# Reading a minibinder interface with a PqqD family protein

Our target is a PqqD family protein from Bacillaceae: MTKFVKTKEYEASQFDDEWVILNTDQFTATKVNEVGGFCWGLLDNEHTVDSIAEEVKQHFEIVEDTESFKHDIDQFLKELHRYGLVTNVS

Our starting design is a 92-residue minibinder: QITPIPKGPNGLGPYIITAKLPSEESVKNGILPSDEFYEKVADMVYDLLIEMDKLEGRKVTKKRLKKYRKIGKLFARLLKERHKRLVKELNQ

Here is the predicted structure of the unmutated complex.
């Protein structure tokens, strides 16, 4: 099961319910919504798509079926990985 | 430039918008960029955050503009601190 965790080289600033994250290695600025910021915060520790989906569903009291929601989280994590903000851990 | 990611099917999922910041070739040569470069970075982050709000259809209020100025200055300072470390390592 693929696990994700934050990279070490970032700086983040929160405003309102959103985050702006600077990747200091790739020189990118990334803005994430409130749900994305919550996911980002969880990634101080290793997580799978499934474990993040469970935390998000519980925290935001989401009633939608988890399969569709897991897809959104998977795509989000892949984009974070693309921009060097998370890494995969076996 | 700016790379928006579409929202999920119902708009509830996480999403991101990402843009590349300028880099400075002098750092690779062990030379710290000028203060003008970091002022430019701060302005570009500020403008970028405004453009991201516009892409999201969000109204850009005075409160958000003030916050974006602070964020831009913060990122420029952090980038300068990182460049100082890299220049120091290259000159050792």
């Amino acid at each position: 099961m693929t696990k994700f965790v934050k990279t070490k080289e970032y700086e983040a600033s929160q405003f309102d319910d959103e985050w702006v994250i600077l990747n200091t290695d790739q020189f990118t600025a990334t803005k994430v919504n409130e749900v994305g910021g919550f996911c980002w915060g969880l990634l101080d520790n290793e997580h799978t798509v499934d474990s993040i989906a469970e935390e998000v569903k519980q925290h935001f009291e989401i009633v939608e079926d988890t399969e569709s929601f897991k897809h959104d989280i998977d795509q989000f994590l892949k984009e974070l990985h693309r921009y060097g903000l998370v890494t995969n851990v076996s | 430039q700016i790379t928006p990611i579409p929202k999920g099917p119902n708009g509830l999922g996480p999403y991101i918008i990402t843009a590349k910041l300028p880099s400075e070739e002098s750092v690779k040569n062990g030379i710290l960029p000028s203060d003008e470069f970091y002022e430019k970075v701060a302005d570009m982050v500020y403008d970028l955050l405004i453009e991201m709000d516009k892409l999201e259809g969000r109204k850009v209020t005075k409160k958000r503009l003030k916050k974006y100025r602070k964020i831009g200055k913060l990122f420029a300072r952090l980038l300068k601190e990182r460049h100082k470390r890299l220049v120091k390592e290259l000159n050792q």

Let's get our bearings at the site. A binder strand, I16 through K20, runs alongside the target strand carrying A29 and K31. Just before it, binder P14 sits against the target's helices. The binder's two helices cover the target's sheet around F15, V20 and L22, with acidic target residues D16, D17 and E18 at one edge.

Nothing here is measured experimentally; both structures and binding effects are computational predictions. In each round, a script mutates the best design so far, which I'll call the parent.

## Round 1: I17->Y and F75->I

According to the prediction, the variant with I17->Y and F75->I binds about as well as the parent. Binder position 17 keeps its backbone hydrogen bond to target K31. In the binder's second helix, isoleucine reaches target V20 and L22 just as phenylalanine does, so an aliphatic side chain appears adequate there. We keep the starting design.

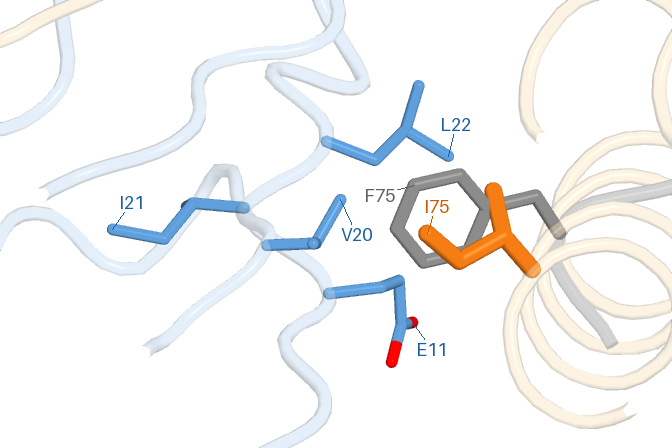
Here is F75->I near target E11, V20, I21 and L22, with the old side chain gray, the new one orange and the target's residues blue. Each close-up shows one of several predicted models, with close polar atoms joined by dashes; the discussion ignores those that don't recur across predictions.

## Round 2: I17->Y

Predicted binding with I17->Y alone holds. This strand residue pairs with target K31 through its main chain, which either amino acid can supply. That probably explains the tolerance, and the parent stays.

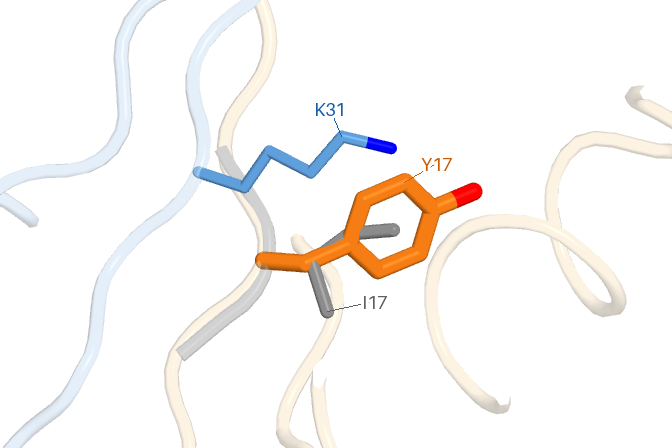
This is I17->Y beside target K31.

## Round 3: G8->S

Now we look at G8->S, and the predicted call is essentially no effect on binding. Glycine in this binder loop only grazes target D72, and so does serine. The added hydroxyl finds no steady partner on the target, and the mutation is not kept.

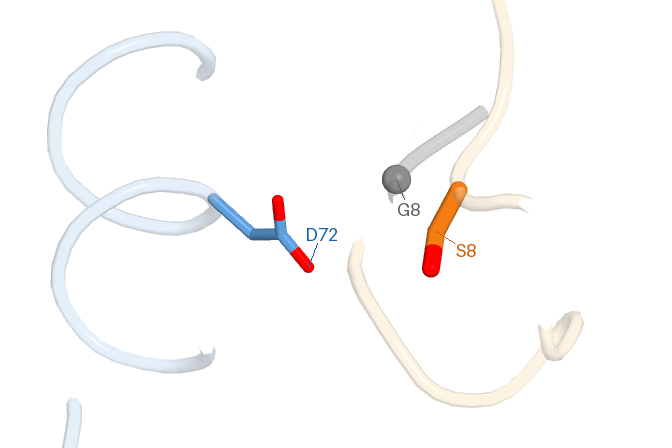
We see G8->S with target D72.

## Round 4: R58->N

In the R58->N variant, the modelled interaction with the target is preserved. Arginine, in the loop between the binder's helices, forms a salt bridge with target E18 but also lies near positively charged target K31. Asparagine hardly reaches either. Losing an attraction and a repulsion together may even out. We continue with arginine.

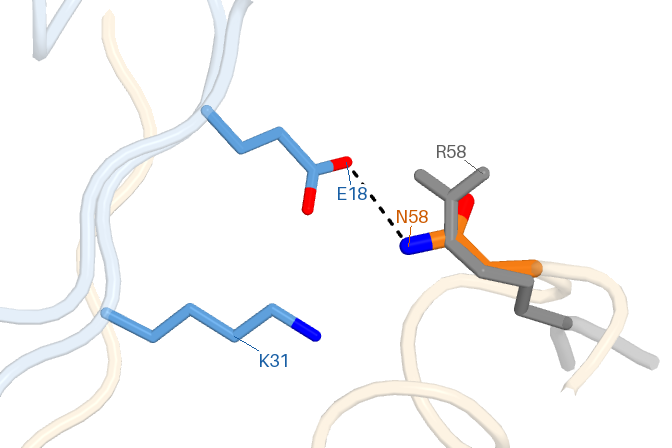
R58->N appears with target E18 and K31.

## Round 5: F75->Y

With F75->Y, the predicted complex seems more tightly bound. The binder's ring trades target V20 for T24 while staying against L22. Nearby, binder I71 picks up target L22, and binder L78 meets target T24.

Tyrosine plausibly suits this border between hydrophobic and polar surface, since it offers a ring with a polar tip. This variant becomes the parent.

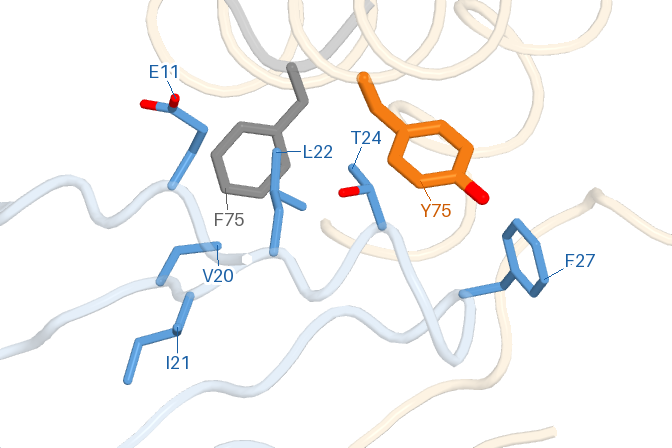
F75->Y is shown among target E11, V20, I21, L22, T24 and F27.

## Round 6: I5->L and L74->D

The variant combining I5->L and L74->D is predicted to bind worse than the parent. Binder loop position 5 loses its hold on target E79, and helix position 74 no longer rests against target E11 and L22.

Aspartate is a likely mismatch beside an acid and a leucine, but with both mutations present we cannot assign the loss. Neither goes forward.

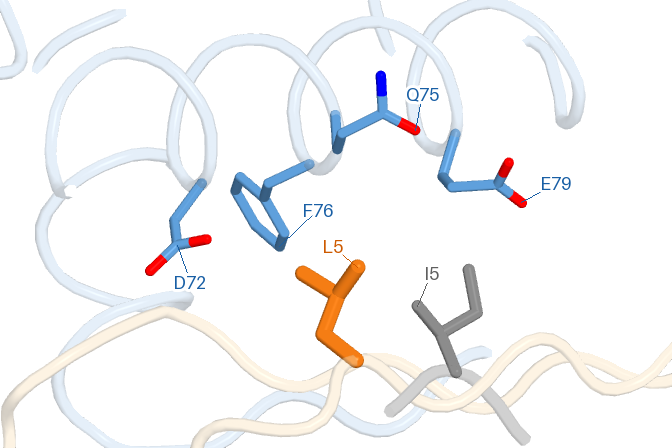
This view places I5->L near target D72, Q75, F76 and E79.

## Round 7: I5->D and S23->L

Computed binding with I5->D and S23->L improves greatly. Aspartate at binder position 5 gives up target E79 and has no lasting contact. At loop position 23, leucine meets target F27 as serine does, but offers that ring more nonpolar surface.

The neighbours adjust too. Binder Y75 gains a hydrogen bond to the backbone of target N23, and binder L79 switches from target F27 to T24. Leucine against a ring is an appealing explanation, though neither mutation is tested alone. Both enter the parent.

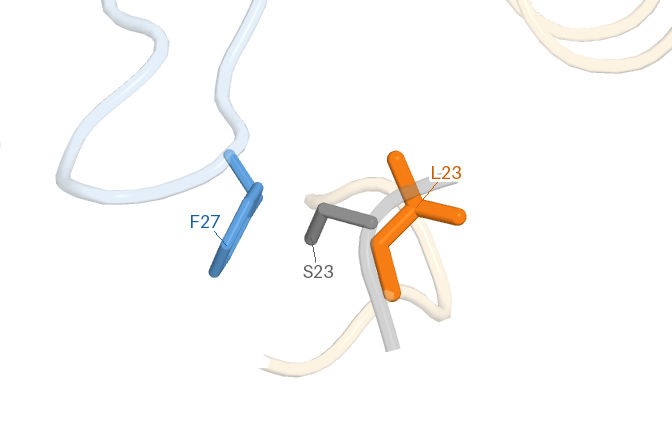
Here we have S23->L next to target F27.

## Round 8: Y75->A

Next comes Y75->A, and the prediction is that binding stays about level. Tyrosine's contacts with target N23 and T24 disappear, while alanine still touches target L22 and hydrogen-bonds through its backbone to target S13.

The binder also shifts, with its I16 leaving target V32 and L80 and meeting Y83. That rearrangement may compensate for the missing ring, so tyrosine looks useful but replaceable. The parent retains it.

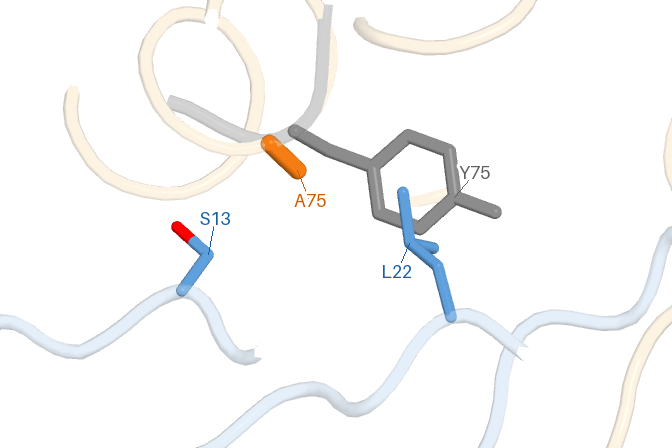
Y75->A is drawn with target S13 and L22, with the old binder superimposed on the new pose.

## Round 9: P14->F

In the P14->F variant, the predicted interaction is greatly weakened. The binder's loop proline nestles among target V35, C39, I73 and F76. Phenylalanine keeps these and adds target G36 and D72, yet binder L21 loses target T28 and binder L74 loses target L22.

So more local contact need not help. The ring may be too bulky, or the loop may depend on proline's restricted backbone. Proline stays.

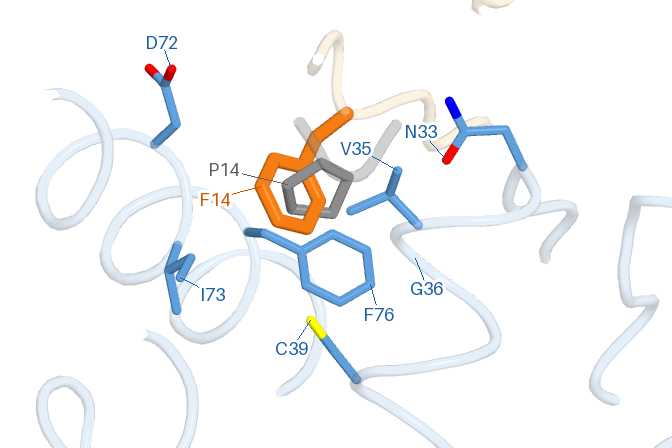
Around P14->F are target N33, V35, G36, C39, D72, I73 and F76.

## Round 10: Y15->L

With Y15->L, the modelled complex seems far more loosely bound. Both residues, in the loop leading into the binder's strand, touch target N33 and make the same backbone hydrogen bonds to it. There are small changes elsewhere, including binder L21 parting from target T28, but the contacts don't explain so large a loss. We keep tyrosine.

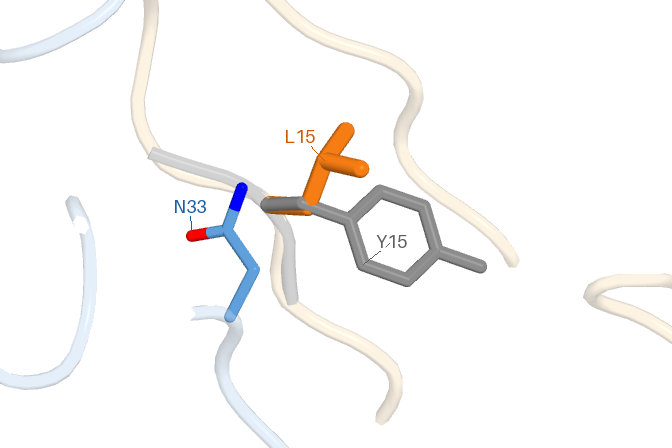
This close-up shows Y15->L and target N33.

## Round 11: K20->L

According to the prediction, the K20->L variant binds far worse than the parent. Lysine, at the end of the binder's strand, only brushes target F27 and T28, whereas leucine settles against T28. Binder K7 even gains a salt bridge to target D72. These contacts leave the drop unexplained, and the parent is unchanged.

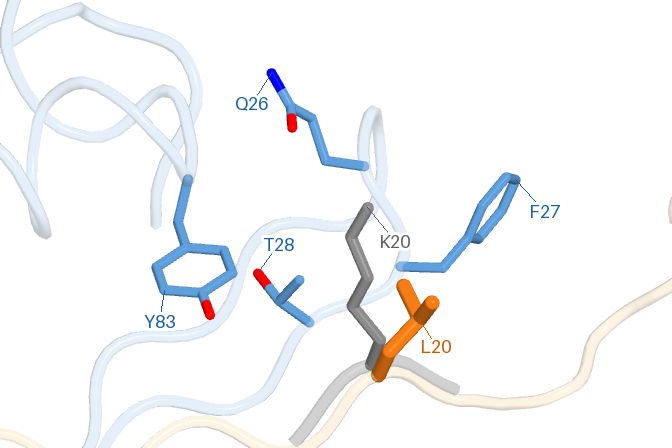
K20->L is seen with target Q26, F27, T28 and Y83.

## Round 12: Y68->A

Predicted binding with Y68->A improves. Tyrosine in the binder's second helix touches target F15 and hydrogen-bonds to target K31; alanine keeps just the F15 contact.

Notice the charged neighbours. Binder R58 gains salt bridges to target D16 and D17, and binder R64 gains a hydrogen bond to the backbone of target F15, although binder D53 and K63 lose salt bridges. Removing the ring may let the arginines fit the acidic edge better. This is our new parent.

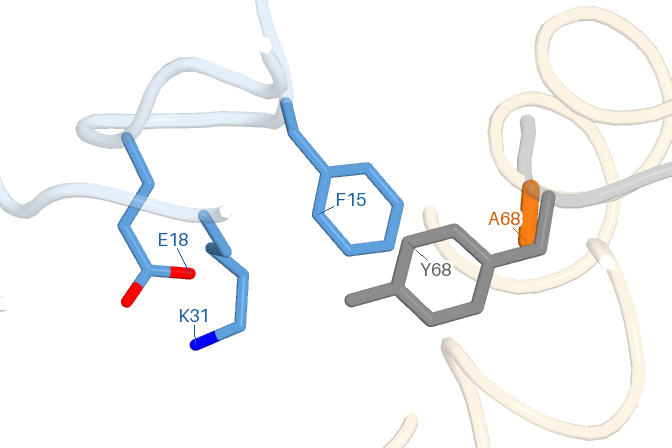
Here is Y68->A with target F15, E18 and K31.

## Round 13: A19->P and Y75->K

We turn to A19->P with Y75->K, where the predicted call is sharply reduced binding. Binder A19 loses its backbone pairing with target A29, as we might expect from proline, which has no amide hydrogen to donate. Lysine at binder position 75 abandons tyrosine's hydrogen bonds to target N23 and T28 for target E11 and S13, and the binder moves.

Disrupted strand pairing is a plausible cause, but the two effects aren't separated. Both mutations are dropped.

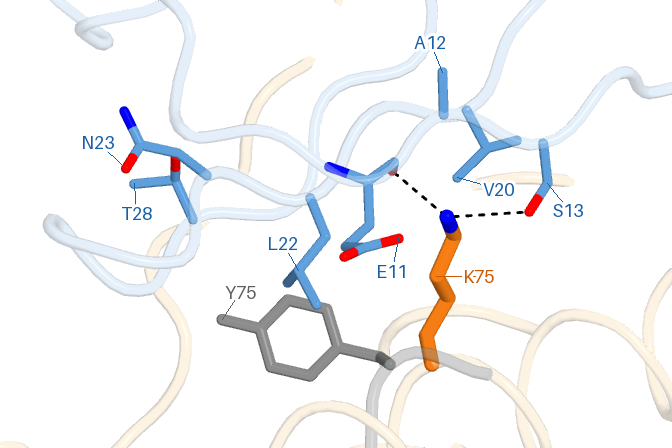
Y75->K sits among target E11, S13, V20, L22, N23 and T28.

## Round 14: L12->Y and L21->D

In the variant with L12->Y and L21->D, the computed interaction is weakened. Binder loop position 12 makes only glancing contact either way. Binder L21, however, pairs with the backbone of target F27 and lies against F27 and T28, and aspartate sustains none of that.

The pose changes, with binder Y15 now pairing with target K31 and binder I17 with target A29. Perhaps L21 helps hold the strand in register, though L12->Y may contribute. The parent stands.

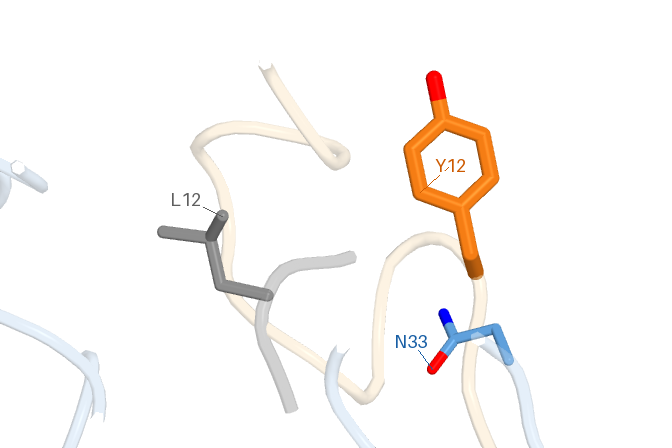
L12->Y appears beside target N33, with the old binder overlaid on the new pose.

## Round 15: K7->T

With K7->T, the predicted complex seems about as tightly bound. The binder's loop lysine leans on target D72, while the shorter threonine scarcely reaches it. Despite the opposite charges, the parent shows no salt bridge here, which suggests there is little to lose. Lysine remains.

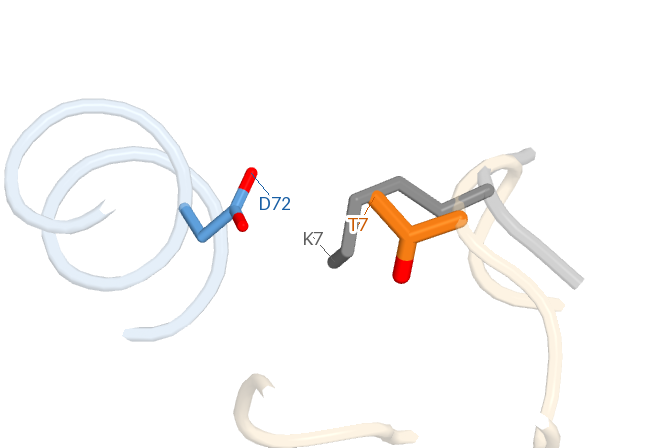
We see K7->T alongside target D72.

## Round 16: R64->L

The R64->L variant is predicted to bind far worse than the parent. From the binder's second helix, arginine forms salt bridges with target D16 and E18, lies against target F15 and hydrogen-bonds to its backbone. Leucine keeps only the nonpolar contact with F15. The loss probably reflects those missing polar interactions, and we keep arginine.

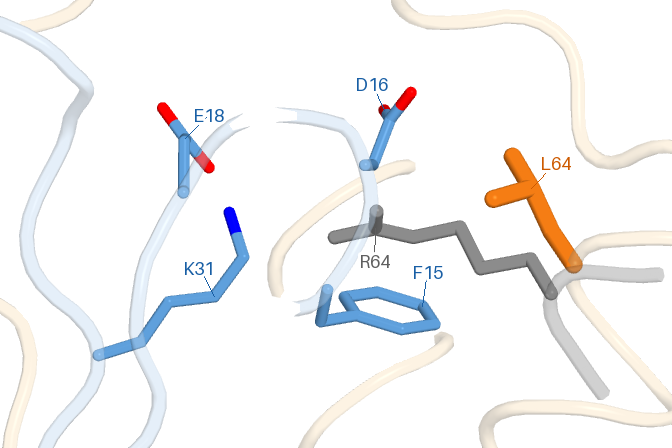
R64->L is shown with target F15, D16, E18 and K31.

## Round 17: G13->K and P14->F

Modelled binding with G13->K and P14->F worsens greatly. Binder loop position 13 keeps its backbone hydrogen bond to target N33, and phenylalanine adds target D72 to proline's contacts. Along the strand, binder K20 loses a hydrogen bond to target Q26.

P14->F alone is already costly in an earlier parent, so it may account for this result; lysine brings no evident rescue. Neither is carried forward.

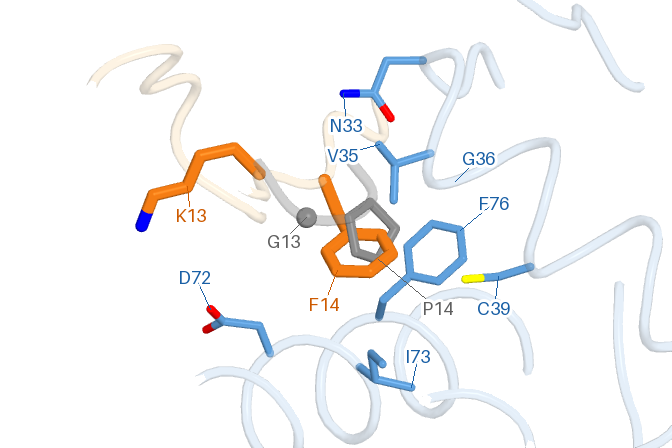
G13->K and P14->F appear with target N33, V35, G36, C39, D72, I73 and F76.

## Round 18: K20->Y

Now consider K20->Y, for which the prediction is much reduced binding. In this parent, the binder's lysine touches target T28 and hydrogen-bonds to the backbone of target Q26. Tyrosine keeps T28 and reaches target Y83, but forfeits that bond.

The bond cannot be the whole story, because leucine also fares badly in a parent without it. The position may prefer a flexible, charged side chain, and lysine stays.

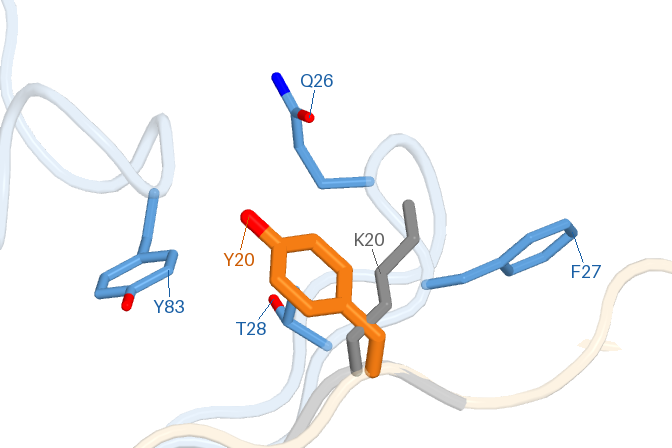
This is K20->Y near target Q26, F27, T28 and Y83.

## Round 19: R64->Y

In the R64->Y variant, the predicted interaction is much weaker. Tyrosine still meets target F15, but the backbone hydrogen bond and the salt bridges to target D16 and E18 vanish. Binder K63 picks up target D16, apparently without making up the difference. As with leucine, covering F15 seems no substitute for arginine's charge and hydrogen bonding. The parent is retained.

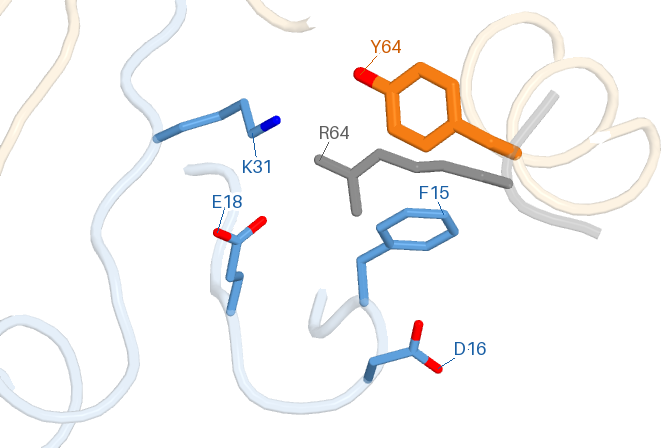
R64->Y is drawn beside target F15, D16, E18 and K31.

## What this target wants from a binder

The best design overall comes from round 12: QITPDPKGPNGLGPYIITAKLPLEESVKNGILPSDEFYEKVADMVYDLLIEMDKLEGRKVTKKRLKKARKIGKLYARLLKERHKRLVKELNQ

It carries I5->D, S23->L, Y68->A and F75->Y. It is predicted to bind far better than the start, and its interface is modelled with confidence.

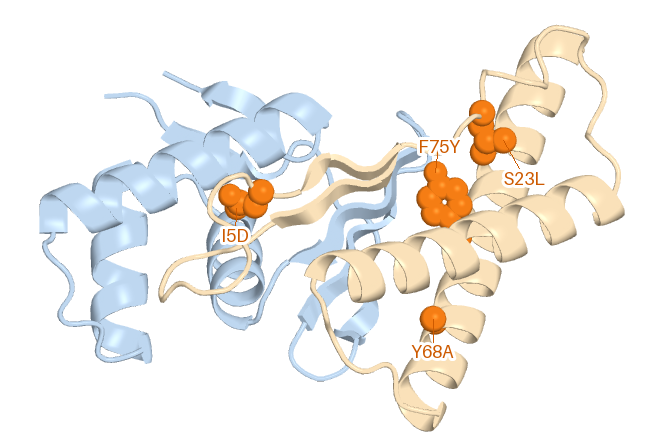
The whole final complex has the target in pale blue and the binder in pale orange, with side chains that differ from the start as orange spheres.

So what should you take away? The predictions favor a binder whose backbone at positions 15, 17, 19 and 21 pairs with target N33, K31, A29 and F27. At one end, compact P14 and hydrophobic I16 of the binder fit against the target's helices. At the other, binder leucines 21 and 23 cover target F27. Binder Y15 and K20 are also preferred over the replacements tried, for reasons the contacts don't fully reveal.

Over the target's sheet, the favored design presents hydrophobic L49, I71 and L74. Tyrosine is preferred to phenylalanine at binder position 75, although alanine is tolerated with a shifted pose. At the target's acidic edge, the predictions favor arginine at binder position 64 and a small residue at 68. Binder positions 7, 8 and 17 accept the substitutions tried.

The predictions argue against a bulky ring at binder position 14, and against leucine or tyrosine at 20 or 64. More tentatively, because the evidence comes from paired mutations, they favor keeping proline out of the binder's pairing strand and acidic side chains away from its positions 21 and 74.